Designing a minibinder against MqsR

Our target is MqsR, an mRNA interferase from Pseudomonadota and the toxin of a toxin-antitoxin pair. The site spans a beta sheet, its loops and a neighbouring helix.

Target sequence: MEKGTPHCKLPVVKALVEAGQVRATASAFSGARDLGIDDLDGMCAVVLALTGADFYKSMTTHADHRVWQDVYRGKTPCGDEVYLKLTVIDGVLIVSFKEL

Starting binder, 68 residues: PPPPPNMTREFALQLMISYLDAVNEEEEGGSGESSSLKGYSKEEQERIRMMRKLGRKYHPYALDFLLQ

A model of the two together, with the target as the first chain:
């Protein structure tokens, strides 16, 4: 399923990230390394720089429509474009973080 | 399959992380599993693969646990 509005409000996402309640998948860490970002703090900086204009879409996994993921088109500090997919499960989970 | 006997909050989170890791790798159609595991040691890659399998299998129970 897909929709054109964020499932989780971006200010809430940022508050959780600022509180340190953030995790990432193994593939997200791998994609971040390809963009020159070596740790979770660097990934969080990209999240904290997002605006509503960066929002792309929200989508569920095929197998479970209870799990919504918000997709943003962000930028690294170097200006590289980032496909960033996140969800809120207890805290923020960065699911995808890779070059666009 | 039956739920794991020792479901904890942290284990449930790890299962959900692993579920999303596995399905998004597949659904996004990237260069495949070897690309997303680049830079991990052989031991780490094996652990990630095992956790991805467990996440796929047990994610409904993990999500139910987290939402209660």
């Amino acid at each position: 399923m897909e929709k054109g509005t964020p499932h989780c409000k971006l200010p809430v996402v940022k508050a959780l990230v600022e509180a340190g309640q953030v995790r990432a998948t193994a593939s997200a860490f791998s994609g971040a390394r390809d963009l020159g970002i070596d740790d979770l703090d660097g990934m969080c900086a990209v999240v904290l720089a997002l605006t509503g204009a960066d929002f792309y879409k929200s989508m569920t996994t095929h197998a479970d429509h209870r799990v919504w993921q918000d997709v943003y088109r962000g930028k690294t500090p170097c200006g590289d474009e980032v496909y960033l997919k996140l969800t809120v499960i207890d805290g923020v989970l960065i699911v995808s973080f890779k070059e666009l | 399959p039956p739920p794991p006997p020792n479901m904890t909050r942290e284990f449930a989170l790890q299962l959900m992380i692993s579920y999303l890791d596995a399905v998004n790798e597949e659904e996004e159609g990237g260069s495949g599993e070897s690309s997303s595991l680049k830079g991990y040691s052989k031991e780490e890659q094996e652990r990630i693969r095992m956790m991805r399998k467990l996440g796929r299998k047990y994610h409904p129970y993990a999500l139910d646990f987290l939402l209660q």

The binder's first helix crosses the target's hydrophobic Ile89, Leu93 and Val95, which are flanked by its basic Arg23, Lys85 and Lys98. All structures and outcomes here are computed predictions, not measurements. Replacements are always in the binder, and each variant is compared with the current lead, initially the starting design.

We begin with Y19H/L20P/V23L/E27N, which is predicted to bind far more weakly. The original residues meet the target's Thr61, His62, Val67 and Val95. The variant cannot be placed reliably, but proline at position 20 plausibly disrupts the first helix.

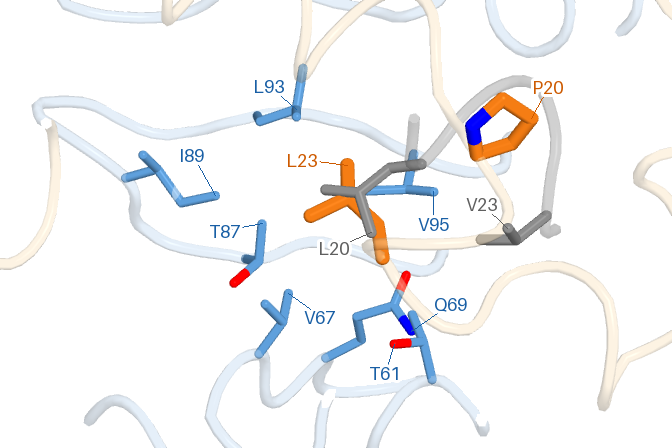
V23L and L20P, overlaid on the earlier pose near target Thr61, Val67 and Val95, with old side chains gray, new ones orange and target residues blue. These views use one predicted model apiece and draw its polar contacts as dashes; the text goes by what most predictions agree on, which may be fewer bonds.

As a result of L13I/G39K/Y40K/R52K, predicted affinity decreases. In the binder's loop, Tyr40 rests on target Ala26 and hydrogen-bonds to its backbone; lysine does neither. The new Lys39 also sits near target Arg33, where like charges may repel.

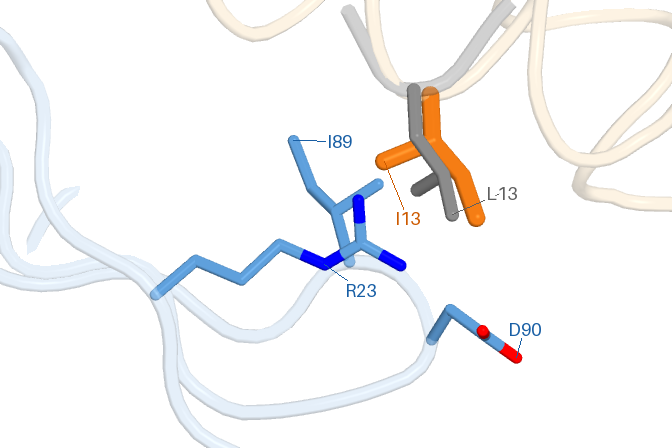
L13I beside target Arg23, Ile89 and Asp90.

With E25D/L63R/D64N, the binder is expected to bind about as tightly. Its third helix loses the salt bridge from Asp64 to target Arg66, while the new Arg63 pairs with the target's own Asp64. One bridge may offset the other. The current lead stays.

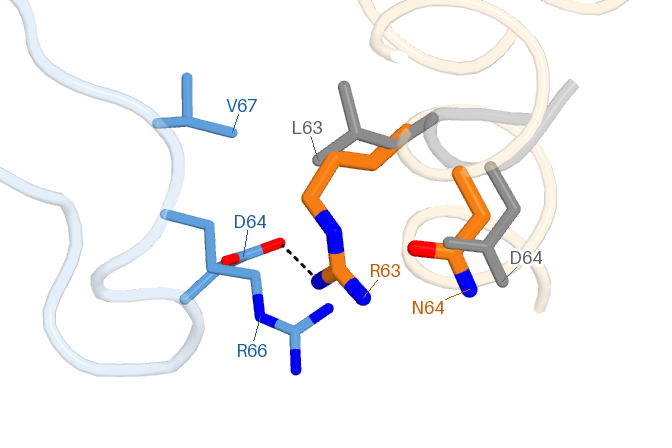
L63R and D64N beside target Asp64, Arg66 and Val67.

Next is I17V/Y19W/D21E, predicted to bind more weakly. On the first helix, Val17 keeps its partners, Trp19 covers more of the target's Thr61 loop, and Glu21 still hydrogen-bonds to target Ser27. Some contacts disappear elsewhere, but nothing clearly explains the decline.

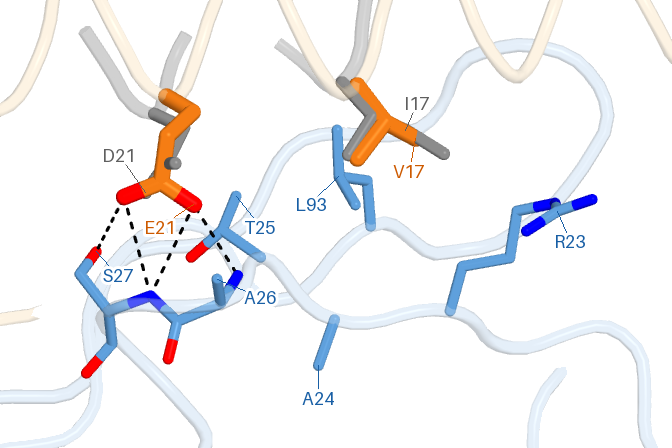
D21E and I17V near target Arg23, Thr25, Ser27 and Leu93.

As a result of E10G/L13R/N24Q/Y40K, computed affinity falls sharply. No dependable complex emerges, so the cause is uncertain. The replacements put several interactions at risk, including Glu10's salt bridge to target Arg23 and Asn24's hydrogen bonds to target Gln69 and Lys85.

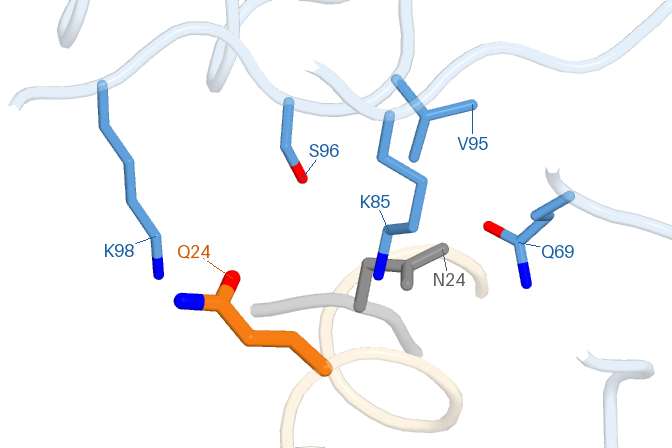
N24Q near target Gln69, Lys85 and Val95.

With L13N/D21Y/Y40R/R52L, we expect much looser binding. Binder Asp21 hydrogen-bonds to both the backbone and side chain of target Ser27, whereas tyrosine merely lies against it. Arg40 also loses the hold on target Ala26, so two attachments to the same helix suffer together.

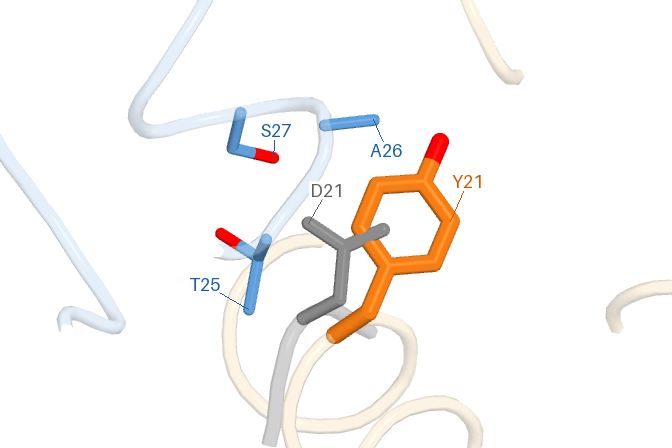
D21Y beside target Thr25, Ala26 and Ser27.

Now consider L13M/Y19W/L20I/E25L. It is predicted to bind more strongly and becomes the current lead. Trp19 trades tyrosine's hydrogen bond for broad packing on target Thr61, Ala63, Asp64 and Val67. Met13 reaches target Arg23, and Ile20 meets target Thr61 and Gln69. The larger ring may help, although it also appeared in a weaker variant.

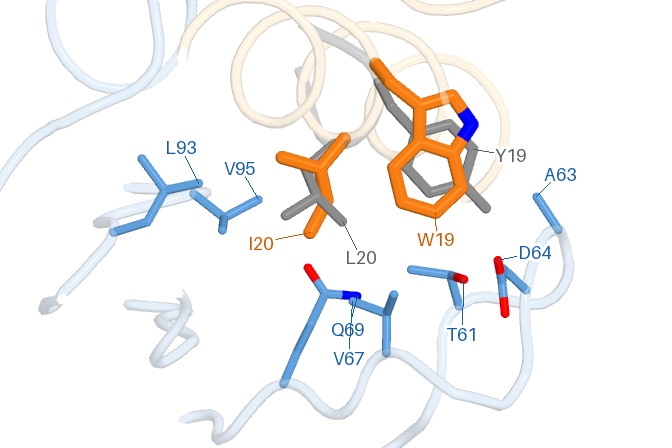
L20I and Y19W near target Thr61, Ala63, Val67 and Val95.

As a result of S35N/G39V/Y40N/D64K, predicted affinity drops steeply. The binder gives up hydrogen bonds to target Ser30 and Ala26, along with its salt bridge to target Arg66. The new residues offer almost nothing in exchange.

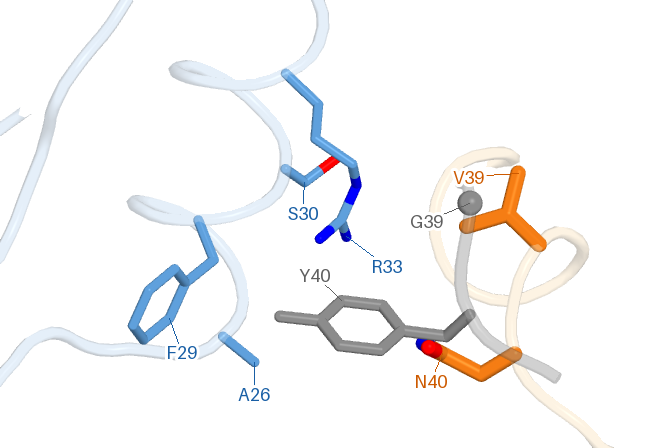
Y40N and G39V near target Ala26, Ser30 and Arg33.

With I17L/E28I/R52G/L63Q, the binder is expected to bind far less tightly. Leu17 preserves the old packing, but Ile28 cannot make glutamate's salt bridges to target Lys85 and Lys98, a likely cost. Gly52 also loses arginine's hydrogen bond to target Ser27.

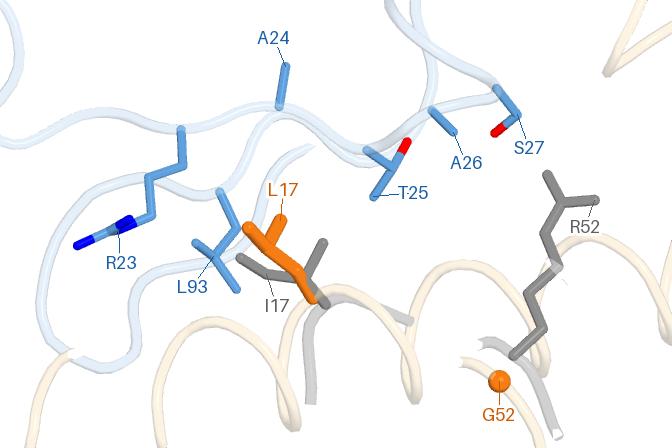
I17L and R52G near target Arg23, Thr25, Ser27 and Leu93.

We turn to M13L/W19Y/L25E/L67Q, which is predicted to bind more weakly. Tyr19 regains its hydrogen bond to target Thr61 but covers less of that loop than tryptophan. Because Ile20 remains while positions 13, 19 and 25 revert, the earlier gain probably lies among those three.

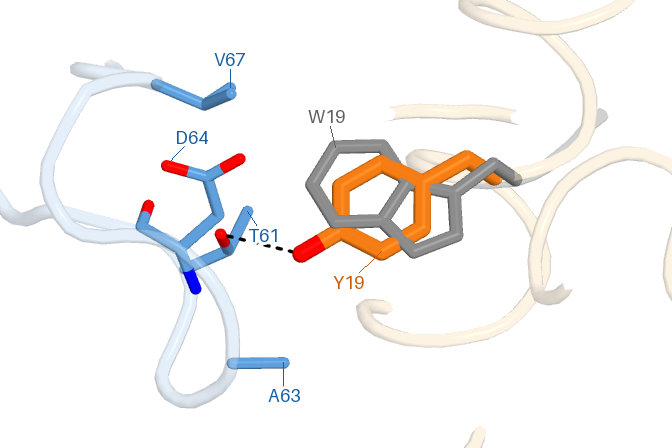
W19Y beside target Thr61, Ala63, Asp64 and Val67.

As a result of Y40T/D64F/L66N, modelled affinity falls a long way. Thr40 loses tyrosine's packing on target Ala26 and Arg33, along with its hydrogen bond to the Ala26 backbone, perhaps because it is too short to reach. The uncharged Phe64 cannot keep the salt bridge to target Arg66, and Asn66 gives up a glancing contact with target Ile89.

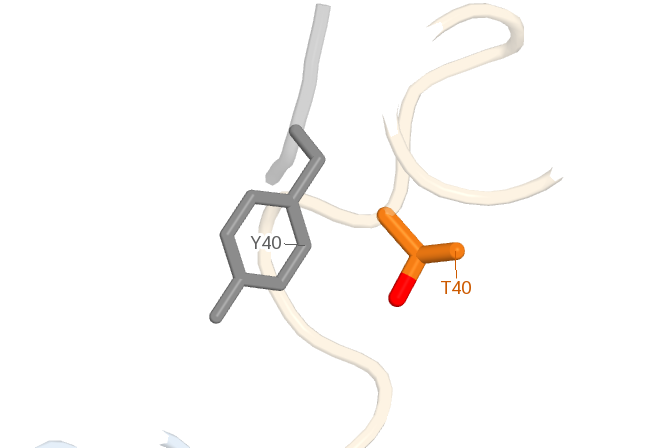
Y40T, with the earlier binder overlaid on the new pose and no target residue near enough to be drawn.

With F11M/I20L/L67N, the binder is expected to bind more tightly, and this variant becomes the current lead. Positions 11 and 67 make no lasting contact, and the restored Leu20 keeps only target Val95. Elsewhere, binder Met16 gains packing on target Ile89, and binder Leu25 on target Ser27. The helix may settle better, though the contacts single out no replacement.

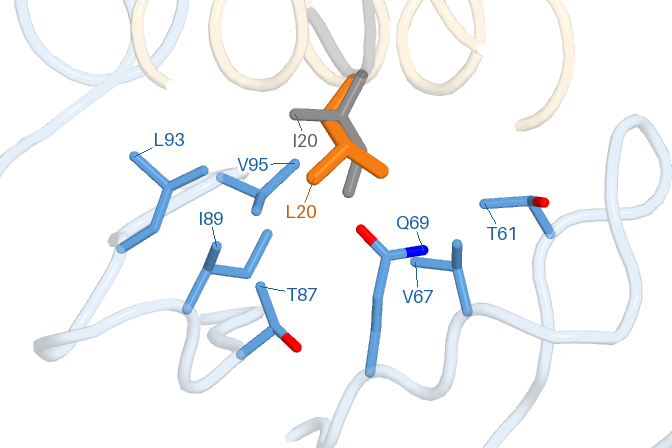
I20L near target Thr61, Gln69 and Val95.

The variant I17M/D21Q/E28Y/Y40W is predicted to bind far more weakly. Gln21 still hydrogen-bonds to target Ser27, and Tyr28 bonds to target Tyr83 and Lys85, but neither carries the old negative charge. The salt bridges at position 28 vanish, and Trp40 fails to engage target Ala26.

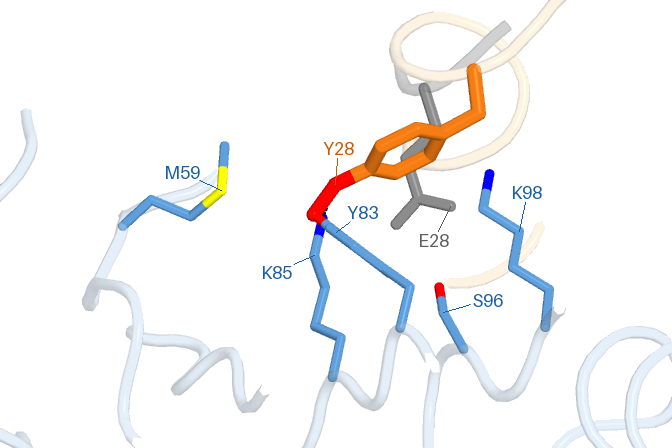
E28Y beside target Tyr83, Lys85 and Lys98.

As a result of W19Y/L20F/N24A/E28F, predicted affinity decreases. Phe20 spreads across much more of the target's sheet than leucine does. That apparently cannot make up for the smaller ring at 19, the loss of binder Asn24's hydrogen bonds and the loss of binder Glu28's salt bridges.

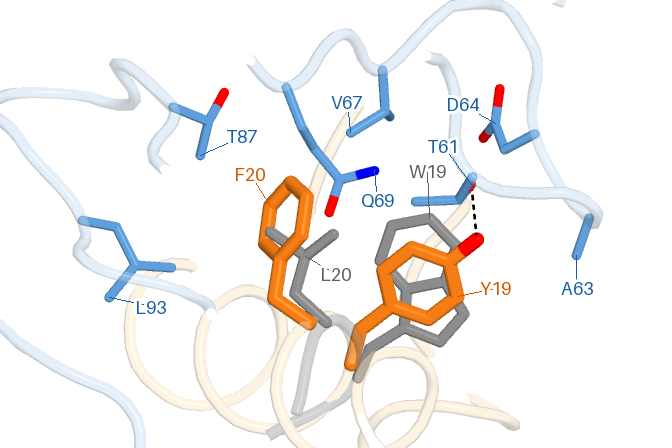
L20F and W19Y near target Thr61, Val67, Gln69 and Leu93.

With E10H/D21S/K38G/L66G, the binder is expected to hold much less tightly. His10 loses the salt bridge to target Arg23, and Gly38 loses backbone hydrogen bonds to target Ser30 and Arg33. Ser21, though polar, does not reproduce aspartate's bonds to target Ser27.

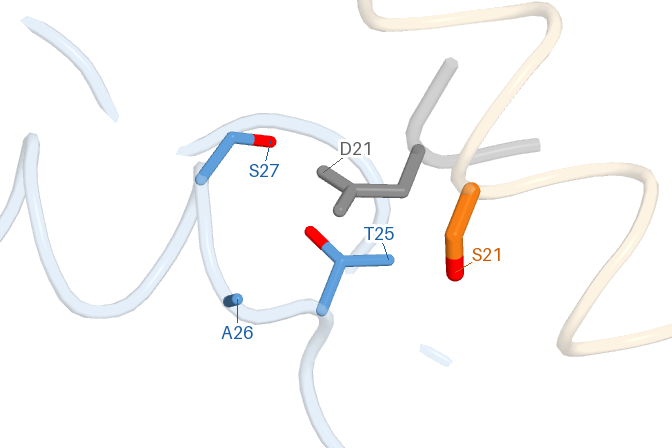
D21S beside target Thr25, Ala26 and Ser27.

Take E27H/S36T/Y40F, predicted to bind far more weakly. Phe40 still touches target Ala26 but lacks the hydroxyl to bond with its backbone. His27 exchanges bonds to the backbone of target His62 and Ala63 for bonding to the His62 side chain, and Thr36 lets go of target Ser30. Any of these could contribute.

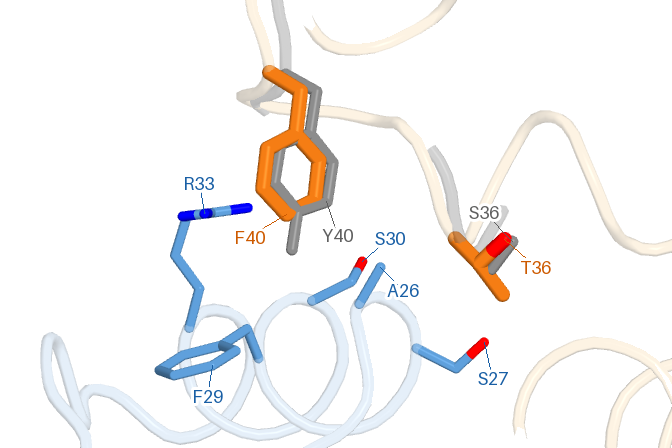
Y40F and S36T near target Ala26, Ser27, Ser30 and Arg33.

As a result of D21L/L25M/E28K, computed affinity decreases greatly. The Leu21 side chain cannot hydrogen-bond to target Ser27, and Met25 loses contact with it. Lys28 places a positive charge beside target Lys98, probably turning attraction into repulsion.

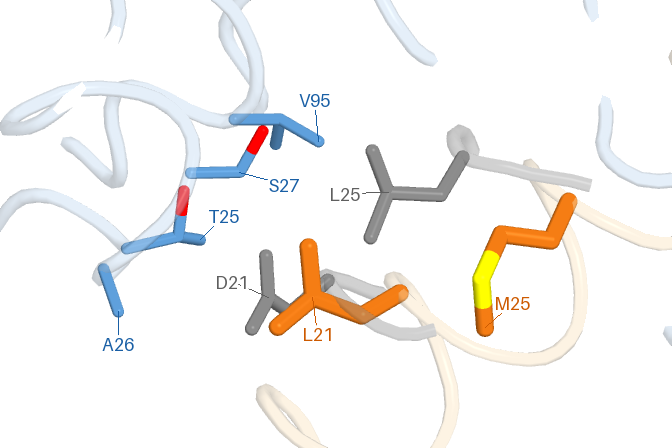
D21L and L25M near target Thr25, Ser27 and Val95.

The best design overall therefore carries F11M/L13M/Y19W/E25L/L67N. Its complex is modelled with confidence, and it is predicted to bind far more strongly than the start.

Final sequence: PPPPPNMTREMAMQLMISWLDAVNLEEEGGSGESSSLKGYSKEEQERIRMMRKLGRKYHPYALDFLNQ

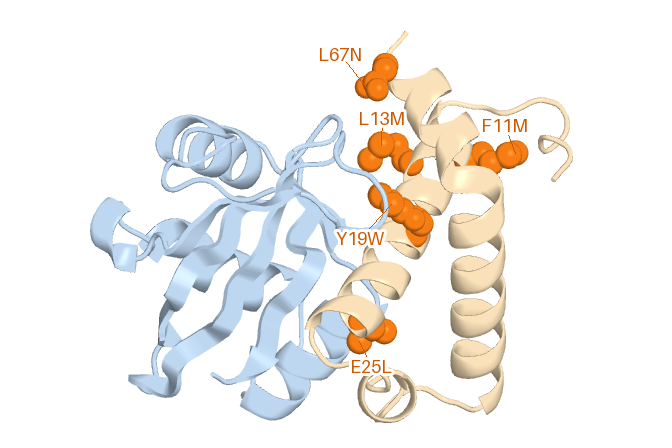
The final complex, with the target pale blue, the binder pale orange and side chains that differ from the start as orange spheres.

So what does MqsR want from a binder? Replacements always came in groups, so each preference is an inference. The predictions favor a first helix with a hydrophobic face: Met13, Met16, Ile17 and Leu20 over target Ile89, Leu93 and Val95, a broad Trp19 against the target's Thr61 loop, and Leu25 beside target Ser27.

Around that face, they favor precisely fitted polar groups. Binder Asp21 offers a short carboxylate to target Ser27, at the start of a helix, and binder Glu28 pairs with target Lys85 and Lys98. Binder Tyr40 brings both a ring and a hydroxyl to target Ala26. In support, the binder's Glu10, Asn24 and Glu27 meet the target's Arg23, Gln69 and His62 backbone, respectively.

The predictions argue against proline within the first helix, against swapping Glu28 for a neutral or positive side chain, and against replacing Asp21 or Tyr40, where even variants carrying close chemical relatives fare worse.